A lone tyrosine stands out among the arginines and leucines of the site considered here, on an FDX-ACB domain-containing protein from Paenarthrobacter. The binder is a 90-residue miniprotein. Every structure and binding effect below is a computer prediction, not a measurement.

Target: MPSIRRDLSIVVAEDVDAELLGDRVRTVLAGRANDLESVELLALTTCNQLPAAARHRLRIRAGQANALIRLVLRPLGRTMTDSEANQIRDDVYLALHEGPVKDLIVK

Starting binder: MKIFYLKDPDGSGGVLRVEYKDITIIYDLDSGLINVESKDKKLEKKLKKSKIELNEKPEKLFVKLVKSVFKDKKLVKKMYEIARKEVEKQ

Folding the sequences together gives this model.
Amino acid sequence: MPSIRRDLSIVVAEDVDAELLGDRVRTVLAGRANDLESVELLALTTCNQLPAAARHRLRIRAGQANALIRLVLRPLGRTMTDSEANQIRDDVYLALHEGPVKDLIVK
Amino acid sequence: MKIFYLKDPDGSGGVLRVEYKDITIIYDLDSGLINVESKDKKLEKKLKKSKIELNEKPEKLFVKLVKSVFKDKKLVKKMYEIARKEVEKQ
């Protein structure tokens, strides 16, 4: 079965690595983690390394970083639709994203 | 060429993915930064040297990167127009 790839950009603590992210993603997905082949950390950009416009847009603070991650999904014995893959991506984003934009939406 | 744009569910930004031949360009609209993957490691190193200028709009930085990769003005213009339209959608 071909893999399905979804990228997402989230604000996390700057000391995160791919192993920790993978563990957190699998926890969030629970039973759906069976469809997850891997979690890849494509880039980790700390607050100090981000362009000024991005720091303002993300409202990112010292001790945080922007992580670009890729979910590699490989459903076993079934077809996964684009809608299902997008939902998995959105669920992971909402569960792991530590940025203040999520706080604004809640408020 | 395949172009995928997935918005963040809270509306804060998103990720634009462009696949062409064996090259994948990922434009992170949240960070304003570009990540590039290719089986051609020489090309990958060249693209990483093309530093994103902090004071330019993300769309212009994307176009500059695509120009350096593809060297085809018609393709670059088409990719830019598609990417810009995808970013402007909600």

Mutations always refer to the binder, and each mutant is built on and compared with the best design so far.

## Mutant 1

Binder Leu6 packs against target Arg89 and hydrogen-bonds to it through the backbone. Asp8 forms a salt bridge with that arginine and touches target Tyr93, while Val15 rests on target Asp7 and Leu8. Would you expect Leu6Ile + Asp8Arg + Val15Leu to help engagement?

Result: No, it is predicted to hinder it greatly, and no reliable complex emerges. Repulsion between binder Arg8 and target Arg89 is plausible, but no mutation is isolated.

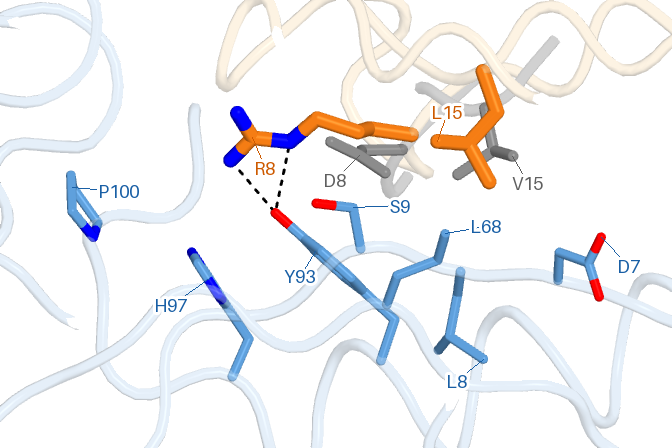
Val15Leu and Asp8Arg near target Asp7, Leu8 and Tyr93, with old side chains gray, new ones orange and target residues blue. These views use one predicted model apiece and draw its polar contacts as dashes; some don't hold up in repeat predictions, and the text doesn't count them.

## Mutant 2

The backbone of binder Lys7 hydrogen-bonds to target Arg89. True or false: Lys7Arg binds less tightly.

Result: True, predicted binding weakens. Arg7 only grazes target Arg89 and Asp90, and the binder's following loop loses contacts with target Tyr93 and Val101. The bulkier side chain may shift that loop.

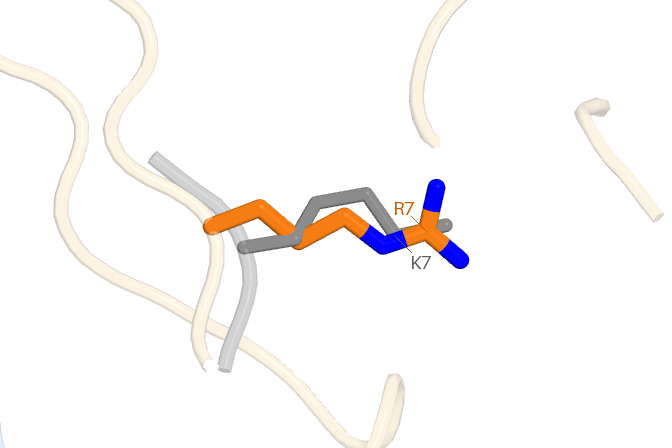
Lys7Arg, with no target residue close enough to draw.

## Mutant 3

Binder Ile26 and Asn35 pack against target Leu68, and Asn35 also hydrogen-bonds to the backbone of target Leu42. Ser31 skims the surface around target Ala54. Is Ile26Tyr + Ser31Tyr + Asn35Phe going to bind worse?

Result: Yes, far worse in the prediction, with no dependable bound arrangement. Together, the aromatic rings may crowd the interface.

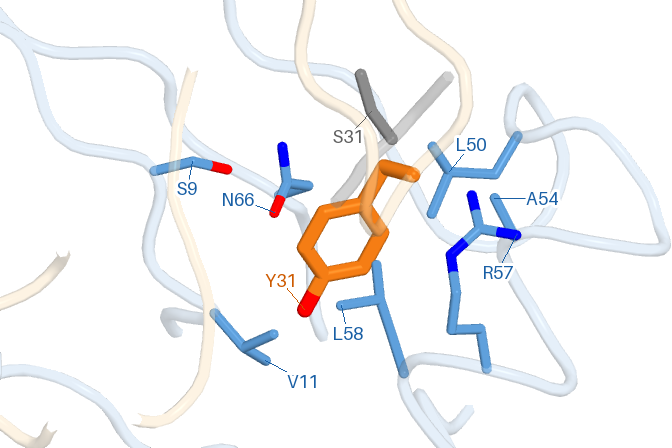
Ser31Tyr, overlaid on the earlier design's pose, near target Leu50, Ala54, Arg57 and Leu58.

## Mutant 4

Binder Leu6 lies against target Arg89, with a backbone hydrogen bond to it. Would you expect Leu6Asp to help?

Result: Yes, it should. Asp6 forms salt bridges with target Arg6 and Arg89 and hydrogen-bonds to the backbone of target Asp7. Pairing with both arginines apparently outweighs the nearby negative charge of Asp7 and the loss of the links from binder Lys7 and Asp8 to Arg89. Leu6Asp is carried forward.

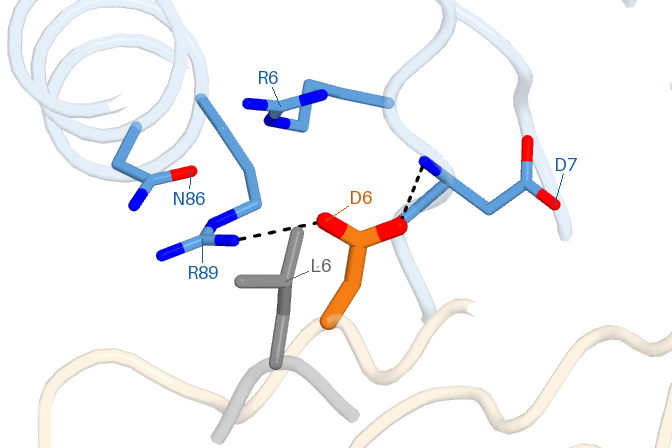
Leu6Asp among target Arg6, Asp7, Asn86 and Arg89.

## Mutant 5

Binder Tyr5 makes no lasting target contact. True or false: Tyr5Phe binds less tightly.

Result: False; predicted binding is roughly equal. Phe5 merely brushes target Arg89, so the hydroxyl seems dispensable. Tyr5 stays.

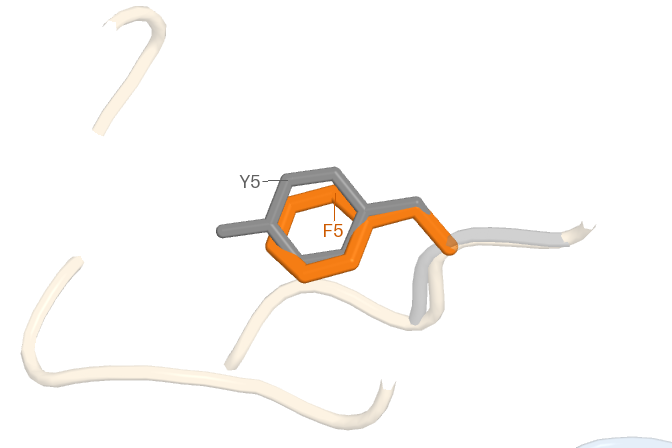
Tyr5Phe, with no target residue near enough to show.

## Mutant 6

Binder Asp6 bridges target Arg6 and Arg89, and Asp10 packs against target Lys102. Is Asp6Tyr + Asp10Glu going to bind worse?

Result: Yes, the prediction is worse. Tyr6 touches both arginines but cannot form salt bridges, while Glu10 lies against target Tyr93, Val101 and Leu104. Losing the charge at position 6 is the likelier cause, though it is not tested separately.

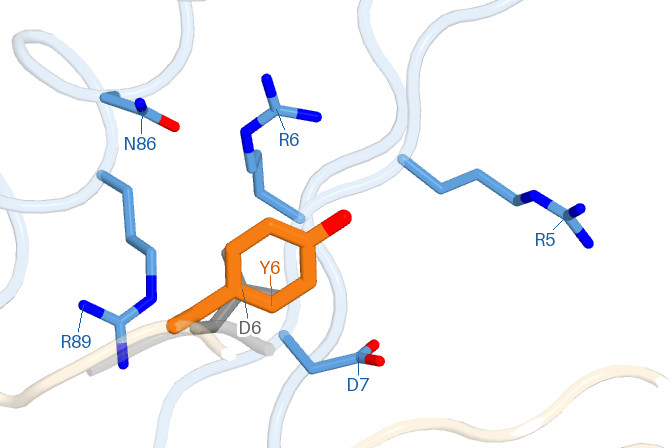
Asp6Tyr beside target Arg6, Asp7 and Arg89.

## Mutant 7

Binder Asp8 now just packs against target Tyr93. Would you expect Asp8Asn to help?

Result: No, predicted engagement seems unaffected. Asn8 packs in the same way, and with the salt bridge to target Arg89 already gone, the charge probably matters little. The mutant is set aside.

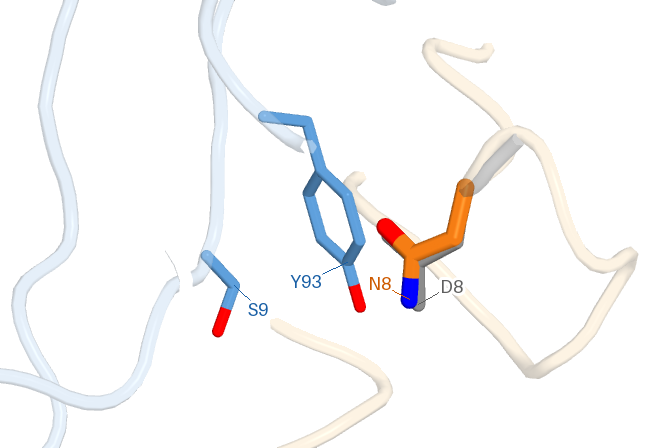
Asp8Asn near target Ser9 and Tyr93.

## Mutant 8

Binder Asp8 touches target Tyr93, Leu29 grazes target Arg57, and Ser50 has no steady target partner. True or false: Asp8Asn + Leu29Phe + Ser50Leu binds less tightly.

Result: False; it is predicted to bind more tightly. Binder Asn8 and Ser12 both hydrogen-bond to Tyr93, and the backbone of Phe29 bonds to Arg57. Leu50 makes no steady contact. Since Asp8Asn alone changed little, the gain probably needs at least one of the others, perhaps to settle the binder's loops. All three are kept.

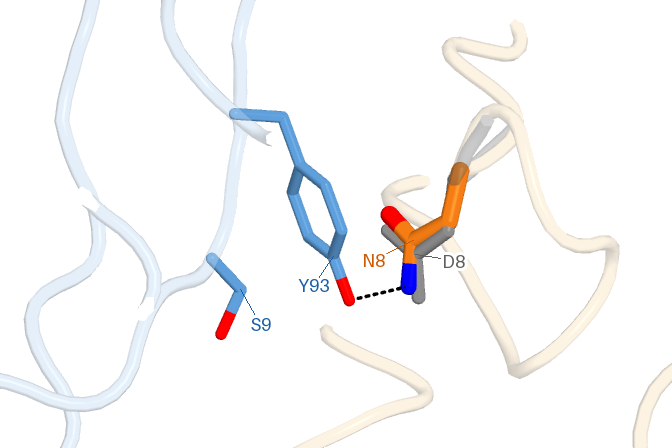
Asp8Asn in this mutant, beside target Ser9 and Tyr93.

## Mutant 9

Binder Asp6 pairs with target Arg6 and Arg89, and Asp28 hydrogen-bonds to target Ser9. Is Asp6Glu + Asp28Glu going to bind worse?

Result: Yes, modelled binding is worse. Glu6 keeps the salt bridge to Arg6 but loses the one to Arg89, along with the bond to target Asp7's backbone. Glu28 reaches target Asn66 and Leu68, yet binder Asn8 and Phe29 lose their hydrogen bonds. The longer acids may nudge the binder out of position.

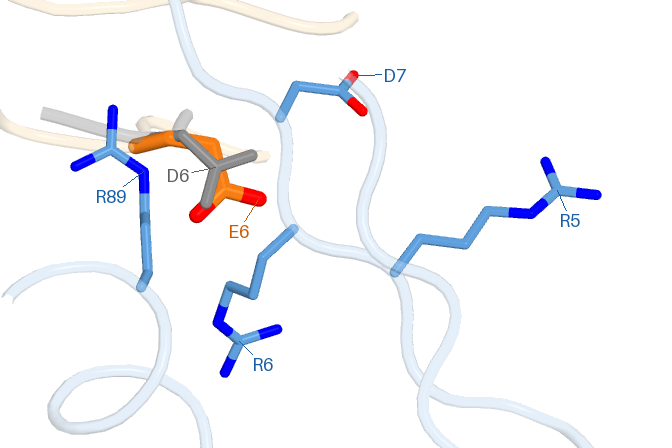
Asp6Glu near target Arg5, Arg6, Asp7 and Arg89.

## Mutant 10

Neither binder Phe4 nor Asp72 touches the target consistently. Would you expect Phe4Gln + Asp72Asn to help?

Result: Yes, it should improve engagement. Gln4 packs against target Arg6 and hydrogen-bonds to it, as an amide can and a phenyl ring cannot. Asn72 has no steady contact, so Gln4 is the likelier contributor, though neither is tested alone. Both are carried forward.

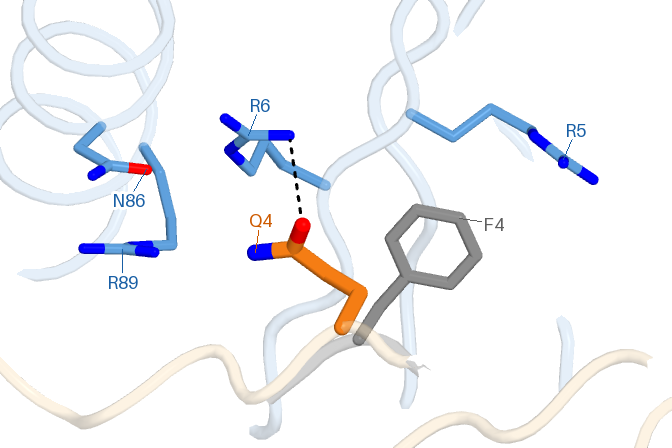
Phe4Gln near target Arg5, Arg6, Asn86 and Arg89.

## Mutant 11

Binder Asn35 now only brushes target Ala43 and Leu68. True or false: Asn35Leu binds less tightly.

Result: True, and by a large predicted margin. Leu35 packs against target Leu42 and Leu68, which looks attractive, but binder Asn8 and Ser12 lose their bonds to target Tyr93. The local contacts do not explain the drop; the leucine may alter how the whole binder sits.

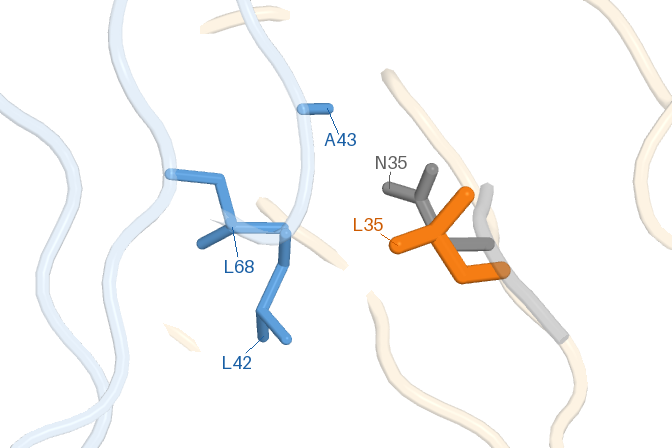
Asn35Leu facing target Leu42, Ala43 and Leu68.

## Mutant 12

Binder Met79, in a helix, has no lasting target contact. Is Met79Ala going to bind worse?

Result: No, it is predicted to bind about equally. Ala79 also stays clear of the target. Hydrogen bonds from binder Ser12 to target Tyr93 and binder Gln90 to target Arg57 disappear at little apparent cost. Met79 stays.

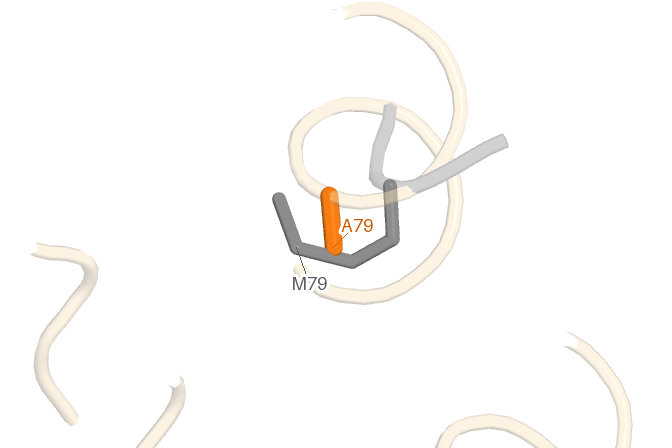
Met79Ala, with no target residue within drawing range.

## Mutant 13

Binder Tyr5 grazes target Arg89, and Asn35 lightly touches target Ala43 and Leu68. Would you expect Tyr5Phe + Asn35Leu to help?

Result: No, it should hinder engagement. Phe5 still only grazes Arg89, and Leu35 packs against target Leu42 and Leu68, while binder Leu33 leaves target Thr45 and Pro51. The earlier single mutants point to Leu35 as the cause.

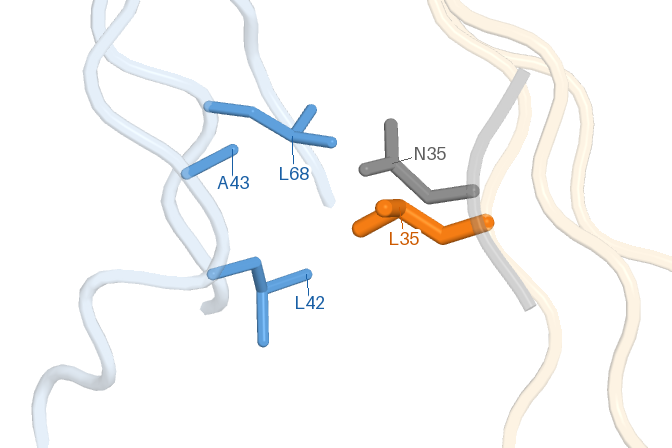
Asn35Leu in this mutant, near target Leu42, Ala43 and Leu68.

## Mutant 14

Binder Tyr20 and Ile25 lack steady target contacts, and Asn35 skims target Ala43 and Leu68. True or false: Tyr20Lys + Ile25Leu + Asn35Leu binds less tightly.

Result: True, predicted binding is far weaker. Lys20 and Leu25 find no partner, and Leu35 again meets target Leu42 and Leu68. Contacts with target Asp7, Thr45 and Tyr93 are lost, consistent with a shifted binder.

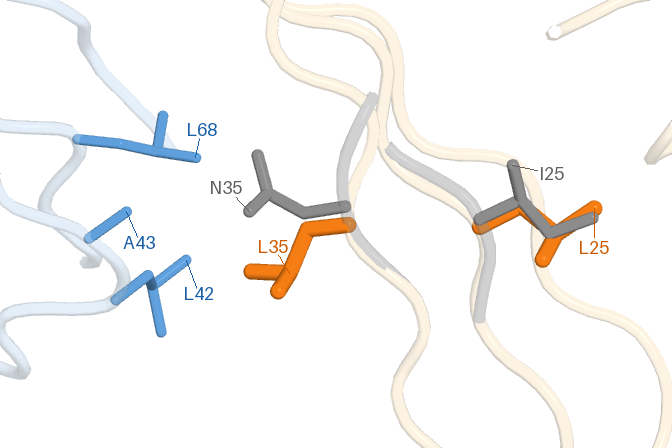
Asn35Leu and Ile25Leu, shown with target Leu42, Ala43 and Leu68.

## Mutant 15

Binder Asn35 sits loosely by target Ala43 and Leu68, while Glu81 makes no steady contact. Is Asn35Leu + Glu81Lys going to bind worse?

Result: Yes, far worse in the model. Lys81 stays off the target and Leu35 packs as before, while binder Asn8 loses its bond to target Tyr93 and Leu33 leaves target Thr45. Asn35Leu alone probably suffices to explain this.

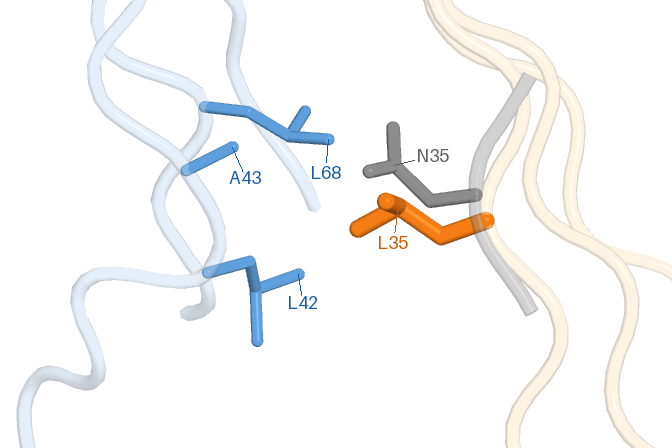
Asn35Leu beside target Leu42, Ala43 and Leu68.

## Mutant 16

Binder Gln4 hydrogen-bonds to target Arg6, Asp6 bridges target Arg6 and Arg89, and Glu37 pairs with target Arg70. Would you expect Gln4Lys + Asp6Glu + Glu37Gln to help?

Result: No, it is predicted to hinder engagement. Lys4 puts positive charge beside Arg6, and Gln37 trades its salt bridge for packing against target Leu42. Glu6 keeps both salt bridges but loses the bond to target Asp7's backbone. Any of these could contribute.

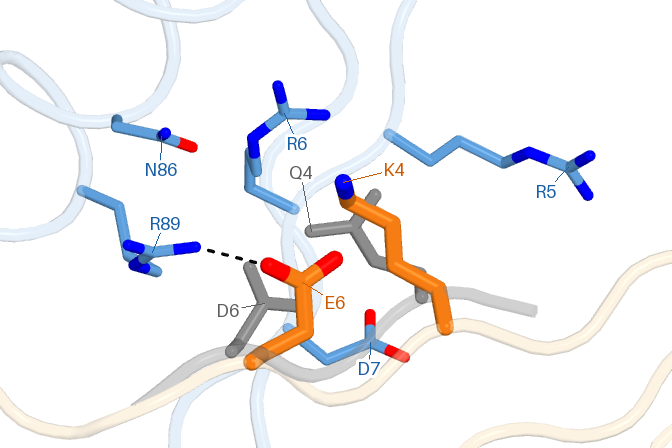
Asp6Glu and Gln4Lys near target Arg5, Arg6, Asp7 and Arg89.

## Mutant 17

Binder Asn8 hydrogen-bonds to target Tyr93, Ile26 lightly touches the strands around target Leu68, and Phe29's backbone bonds to target Arg57. True or false: Asn8Asp + Ile26Val + Phe29Leu binds less tightly.

Result: True, computed binding is weaker. Asp8 and Leu29 lose those hydrogen bonds, and Val26 still makes only glancing contact. This fits a joint benefit from Asn8 and Phe29, although the smaller valine may also matter.

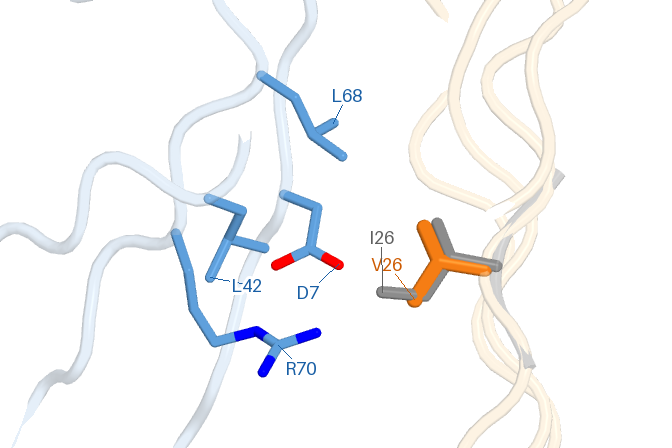
Ile26Val near target Asp7, Leu42, Leu68 and Arg70.

## What the target wants

The best design overall is mutant 10, carrying Phe4Gln + Leu6Asp + Asp8Asn + Leu29Phe + Ser50Leu + Asp72Asn. It is predicted to bind far better than the starting design, with a confidently modelled interface.

Final binder: MKIQYDKNPDGSGGVLRVEYKDITIIYDFDSGLINVESKDKKLEKKLKKLKIELNEKPEKLFVKLVKSVFKNKKLVKKMYEIARKEVEKQ

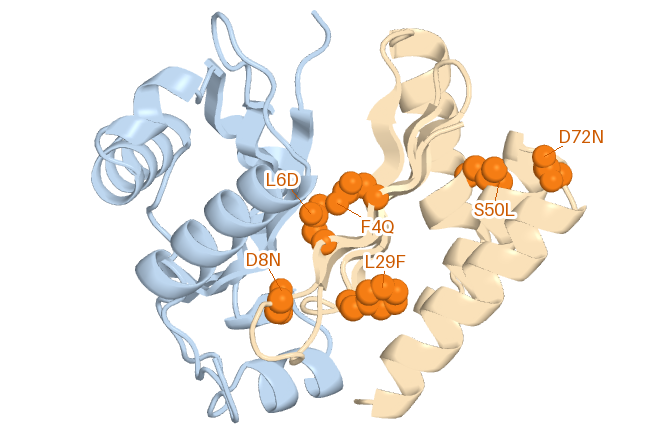
The whole final complex, with the target pale blue, the binder pale orange and side chains that differ from the start as orange spheres.

The predictions favor acidic and polar partners for the target's arginines. The clearest case is a short acid at binder position 6, between target Arg6 and Arg89, supported by a neutral amide at position 4. Binder Glu19 and Glu37 pair with target Arg5 and Arg70, and binder Arg17 with target Asp7.

Around target Tyr93, the favored design offers hydrogen bonds from Asn8 and Ser12 and packing from Pro9. Binder Asp28 bonds to target Ser9, and the backbones of Phe29 and Asp30 hold target Arg57. Modest nonpolar side chains, binder Val15 and Leu33, cover target Leu8 and Leu68, and Thr45 and Pro51, respectively.

The predictions argue against arginine at binder position 7 and, most strongly, leucine in place of Asn35, despite the target leucines nearby. On evidence from combined mutations only, they also discourage replacing Asp6 even with glutamate, placing positive charge at position 4 or 8, and introducing aromatic rings together at positions 26, 31 and 35.